The target is a probable sensory transduction system regulatory protein from Rhodopirellula. The site is largely helical, with hydrophobic side chains bordered by charged ones, and the binder is a 66-residue minibinder.

Target sequence: MRTMKVLVIEDDPEFCEILVRSLSTWGHFPTAAFNWFSVMRVLASDRFDLIVTDIETPTGNALNAFDFLNNDDRIRAIPKIVISGQSGQDVERACLVIGAKYIRKSPTCVADLKLEIEAMNLVT

Starting binder: MSEFAHPPRVLVQMLKYFLKIAKSVKGNPKKFSDFKKELRELIEFFKEQGLSEEDYQEAKKELESI

All structures and binding outcomes here are computed predictions, with no laboratory measurement behind them. Each design makes replacements in the parent, the best binder so far, and is compared with it. Numbered residues belong to the binder unless marked as the target's.

Do alanine in place of Met14 and isoleucine in place of Leu42 damage the interface? Met14, on the first helix, meets target Met40, Ala65, Phe68 and Leu69; Leu42, on the second, meets target Met40 and Arg41.

Result: Yes, predicted binding suffers. Ala14 reaches only target Met40, while Ile42 trades that contact for target Phe37. Lost hydrophobic packing is a likely cause, though neither replacement is isolated.

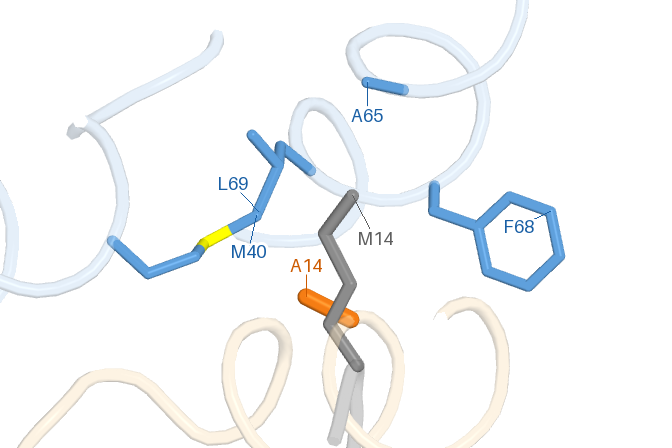
Alanine (orange) in place of Met14 (gray), with target Met40, Ala65, Phe68 and Leu69 (blue). These views use one predicted model apiece and draw its polar contacts as dashes; the text goes by what most predictions agree on, which may be fewer bonds.

What happens with alanine in place of Leu42, which rests against target Met40 and Arg41?

Result: Predicted binding gets much weaker. No reliable pose emerges, suggesting that a methyl group cannot supply leucine's packing.

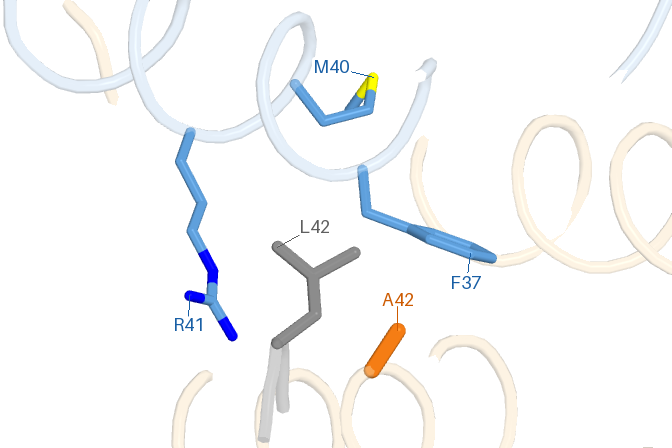
Alanine in place of Leu42, with target Phe37, Met40 and Arg41.

Do aspartate in place of Phe4, methionine in place of Leu11 and tyrosine in place of Leu42 hurt or help? Phe4, in the opening loop, touches target Arg47 and Arg74; first-helix Leu11 touches target Met40, Leu43 and Ala44; Leu42 touches target Met40 and Arg41.

Result: They hurt predicted binding. The binder's placement becomes uncertain, so the contacts cannot single out a cause.

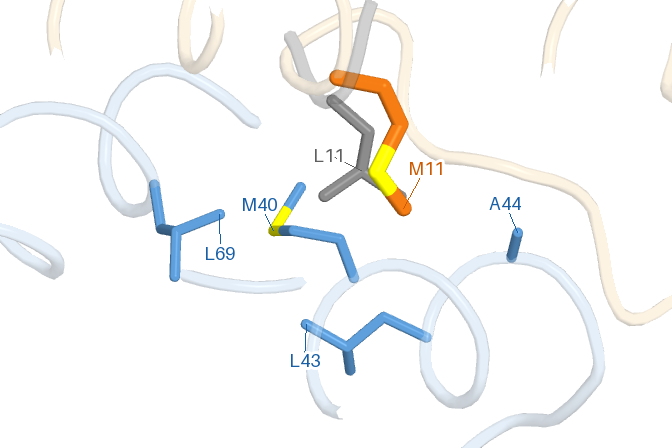
Methionine in place of Leu11, with target Met40, Leu43, Ala44 and Leu69.

With aspartate in place of Leu42, beside target Met40 and Arg41, would the complex be more or less stable?

Result: Much less stable in the prediction, with no dependable pose. Aspartate could in principle pair with arginine but, like alanine, it probably gives up needed hydrophobic bulk.

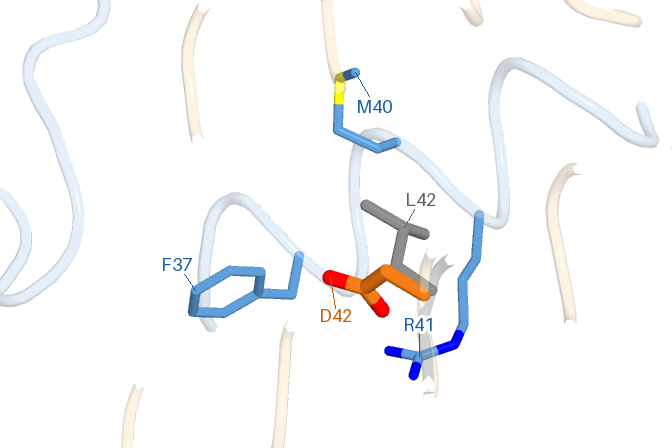
Aspartate in place of Leu42, overlaid on the parent's pose, with target Phe37, Met40 and Arg41.

True or false: leucine in place of Phe45, which leans on target Arg41 from the second helix, weakens binding?

Result: True, predicted binding is far weaker, and the pose is unresolved. A flat aromatic ring may support arginine in a way that branched leucine cannot.

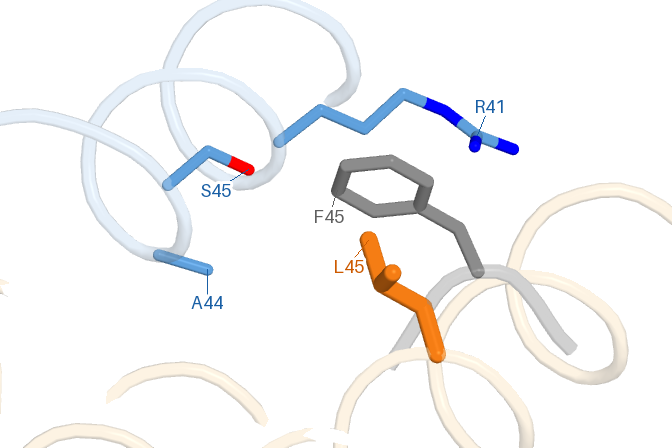
Leucine in place of Phe45, with target Arg41, Ala44 and Ser45.

Are tyrosine in place of Glu38 and tryptophan in place of Glu41 harmful or helpful? On the second helix, Glu38 lies against target Phe37 and Glu41 grazes target Arg41.

Result: Very harmful, as modelled, leaving no trustworthy pose. Crowding by the rings or lost negative charge near the arginine could be responsible.

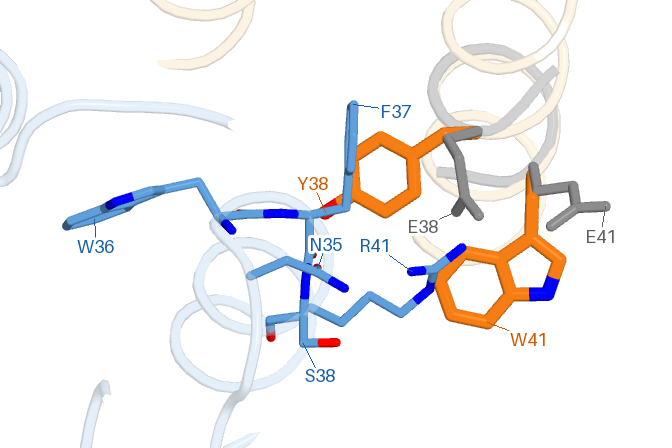
Tyrosine and tryptophan in place of Glu38 and Glu41, overlaid on the parent's pose near target Phe37 and Arg41.

Does valine in place of Pro8 damage the interface? This first-helix proline only brushes target Leu43, Ala44, Asp72 and Arg74.

Result: No, predicted binding roughly holds, and the starting binder remains the parent. Val8 makes no lasting contact. Tyr17 gains target Gly60 while Phe4 and Leu11 lose some packing, changes that may offset each other.

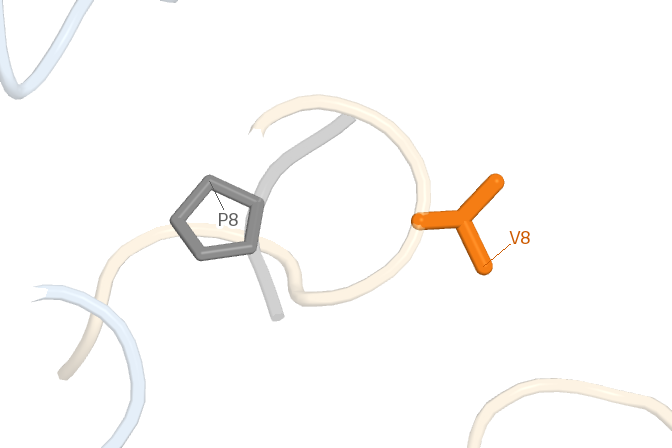
Valine in place of Pro8, with the parent overlaid on the new pose.

What happens with isoleucine in place of Val25, on the first helix, and aspartate in place of Asn28, in the following loop? Neither original residue steadily touches the target.

Result: Predicted binding improves, and this becomes the parent. Both positions stay off the interface. Elsewhere, His6, Gln13 and Tyr17 gain target Arg74, Asn71 and Gly60, respectively, while Phe4 and Leu11 shed some contacts. The effect seems indirect, perhaps through how the helices settle.

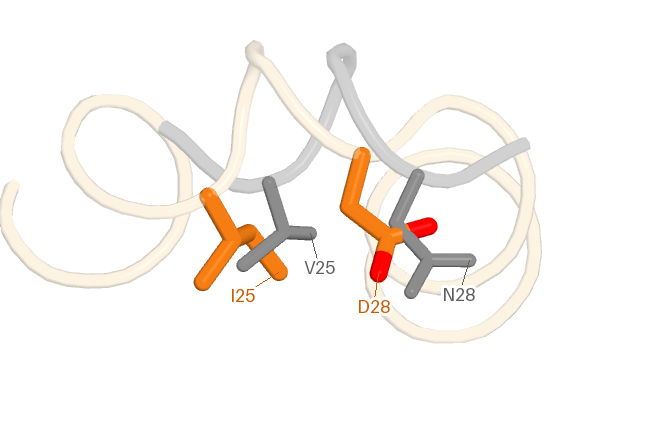
Isoleucine in place of Val25 and aspartate in place of Asn28.

Do asparagine in place of Ser2 and tyrosine in place of Lys31 hurt or help? Ser2, in the opening loop, skims target Arg74; second-helix Lys31 has no regular target partner.

Result: They hurt predicted binding badly. Neither new residue engages the target. Leu11 gains target Ala44, but the recently acquired contacts of His6, Gln13 and Tyr17 disappear, which may explain the drop.

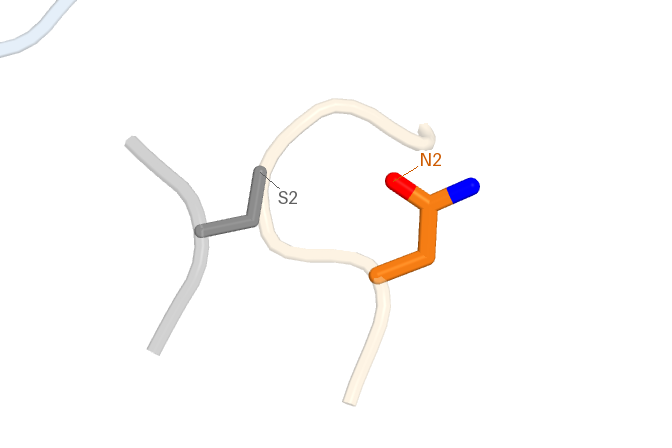
Asparagine in place of Ser2, with the parent overlaid on the new pose.

With asparagine in place of Ser2, isoleucine in place of Arg9 and leucine in place of Ala22, would the complex be more or less stable? Ser2 skims target Arg74; the other two, on the first helix, make no consistent target contact.

Result: More stable, as computed, and all three carry forward. Asn2 grazes target Ser45, Ile9 grazes target Asp72, and Phe35 gains target Thr59. However, Glu3 loses its salt bridge to target Arg47, and Leu42 leaves target Phe37. These mixed changes do not clearly explain the gain.

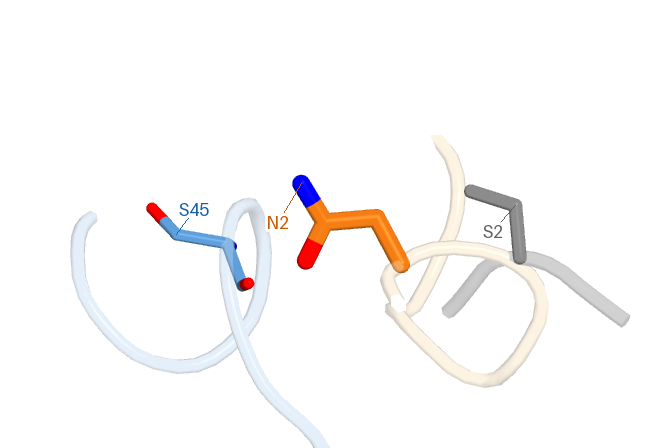
Asparagine in place of Ser2, with target Ser45.

True or false: phenylalanine in place of His6 weakens binding? This loop histidine touches target Leu43, Arg74 and Ile75, and shares a backbone hydrogen bond with that leucine.

Result: False, predicted binding becomes far stronger, making this the parent. Phe6 nestles among target Met40, Leu43, Ala44 and Ile75, and Phe4 gains target Ala44, Ser45 and Asp46. The nonpolar ring probably suits this hydrophobic patch well enough to outweigh losing the hydrogen bond and some packing by Ala5 and Val10.

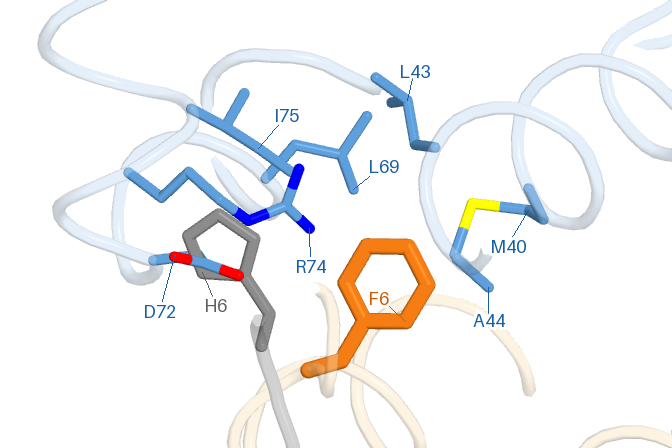
Phenylalanine in place of His6, with the parent overlaid on the new pose near target Met40, Leu43, Ala44 and Ile75.

Are leucine in place of Val10 and aspartate in place of Phe45 harmful or helpful? First-helix Val10 contacts target Leu69, Asn71 and Asp72; Phe45 covers target Arg41 and Ala44.

Result: Very harmful to predicted binding. Leu10 meets target Phe68 and Asp72, and Asp45 forms a salt bridge with target Arg41. Given the earlier leucine result at position 45, losing the ring probably matters, though Leu10 may contribute.

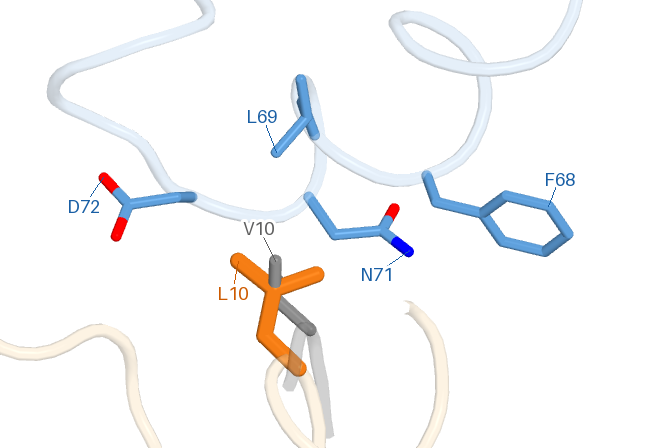
Leucine in place of Val10, with target Phe68, Leu69, Asn71 and Asp72.

Do tryptophan in place of Asn2 and isoleucine in place of Met14 damage the interface? Asn2 now brushes target Ala44, while Met14 spans target Met40, Ala65, Phe68 and Leu69.

Result: Yes, binding is expected to suffer. Trp2 only skims target Ser45, and Ile14 misses target Ala65. Branched isoleucine may lack methionine's reach, though the two effects cannot be separated.

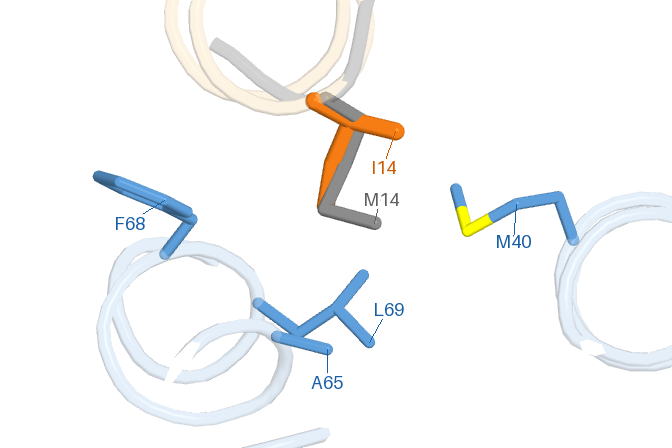
Isoleucine in place of Met14, with target Met40, Ala65, Phe68 and Leu69.

What happens with threonine in place of Tyr17 and arginine in place of Phe18, both on the first helix? Tyr17 lies against target Gly60, Asn64, Ala65 and Phe68 and hydrogen-bonds to the backbone of target Asn61. Phe18 meets target Trp36, Phe37 and Met40.

Result: Predicted binding gets much weaker, with no convincing pose. Threonine is probably too short to stand in for tyrosine, and arginine brings charge to a hydrophobic patch.

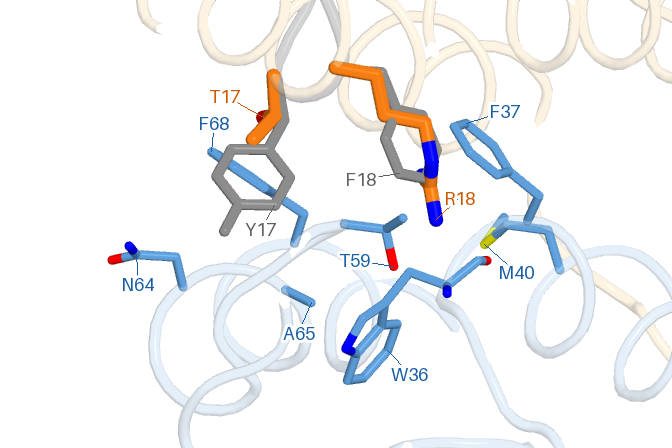
Threonine and arginine in place of Tyr17 and Phe18, overlaid on the parent's pose near target Trp36, Phe37, Met40 and Phe68.

Do aspartate in place of Glu3, asparagine in place of Leu39 and aspartate in place of Glu41 hurt or help? Second-helix Leu39 presses on target Phe37; Glu3, in the opening loop, and Glu41 lightly touch target Arg74 and Arg41, respectively.

Result: They hurt greatly in the prediction. Asp3, Asn39 and Asp41 only graze target Ala44, Phe37 and Arg41, respectively, and Phe4 trades a hydrogen bond with target Arg74 for one with target Ala44. Losing leucine's hydrophobic contact is a plausible contributor.

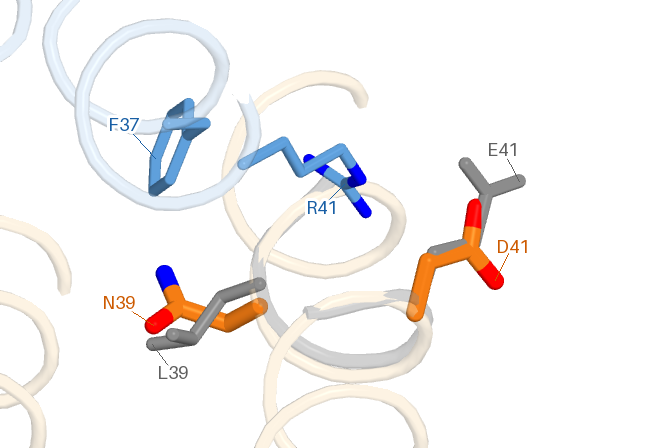
Asparagine and aspartate in place of Leu39 and Glu41, with target Phe37 and Arg41.

With leucine in place of both Met14 and Ile21, and valine in place of Glu38, would the complex be more or less stable? Met14 contacts target Met40, Ala65, Phe68 and Leu69; first-helix Ile21 brushes target Pro58, Thr59 and Gly60; Glu38 rests on target Phe37.

Result: Much less stable, as modelled. Leu14 keeps methionine's partners and Leu21 settles on target Thr59, but Val38 hardly reaches target Phe37. Despite some gains elsewhere, Tyr17 loses target Gly60 and Phe18 loses target Phe37 and Met40, suggesting that these rings sit less well.

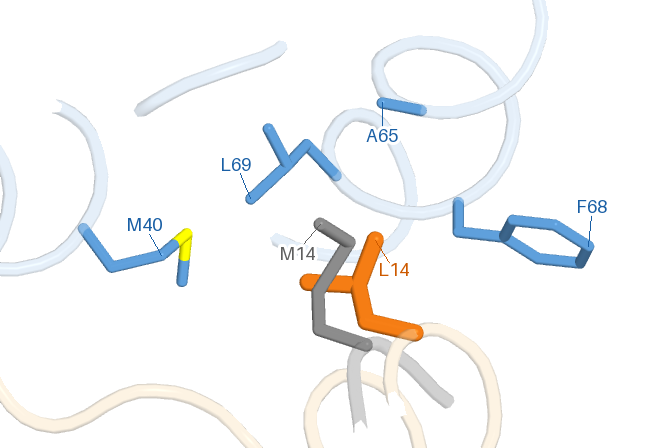
Leucine in place of Met14, with target Met40, Ala65, Phe68 and Leu69.

The best design overall carries Asn2, Phe6, Ile9, Leu22, Ile25 and Asp28. It has a confidently modelled interface and is predicted to bind far better than the starting binder.

Final binder: MNEFAFPPIVLVQMLKYFLKILKSIKGDPKKFSDFKKELRELIEFFKEQGLSEEDYQEAKKELESI

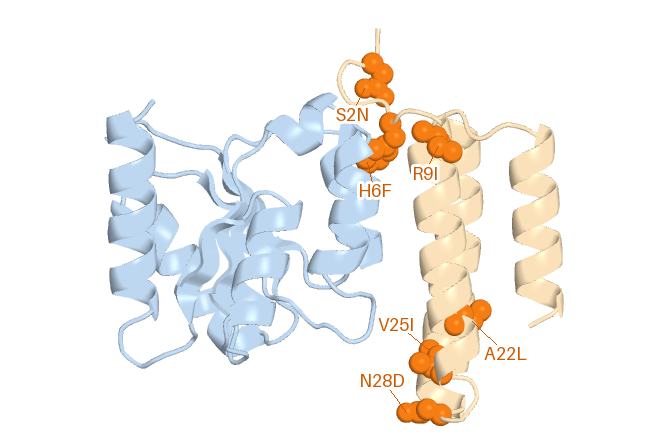
The final complex, with the target pale blue, the binder pale orange and the replaced side chains as orange spheres.

For this target, the predictions favor broad hydrophobic and aromatic coverage. The clearest gain is phenylalanine at position 6, against target Met40, Leu43, Ala44 and Ile75, with Phe4 alongside. On the first helix, they favor flexible Met14 between target Met40 and Phe68, Tyr17 bonding to the backbone of target Asn61, and Phe18 against target Trp36 and Phe37, although that evidence comes from combined replacements. On the second, they favor leucine at 42 against target Met40, phenylalanine at 45 against target Arg41, and probably Glu38 and Leu39 beside target Phe37. Replacements away from the interface can help too.

The predictions argue against shrinking these hydrophobic side chains or making them charged, even where a salt bridge is on offer, and against assuming that one hydrophobic shape can stand in for another.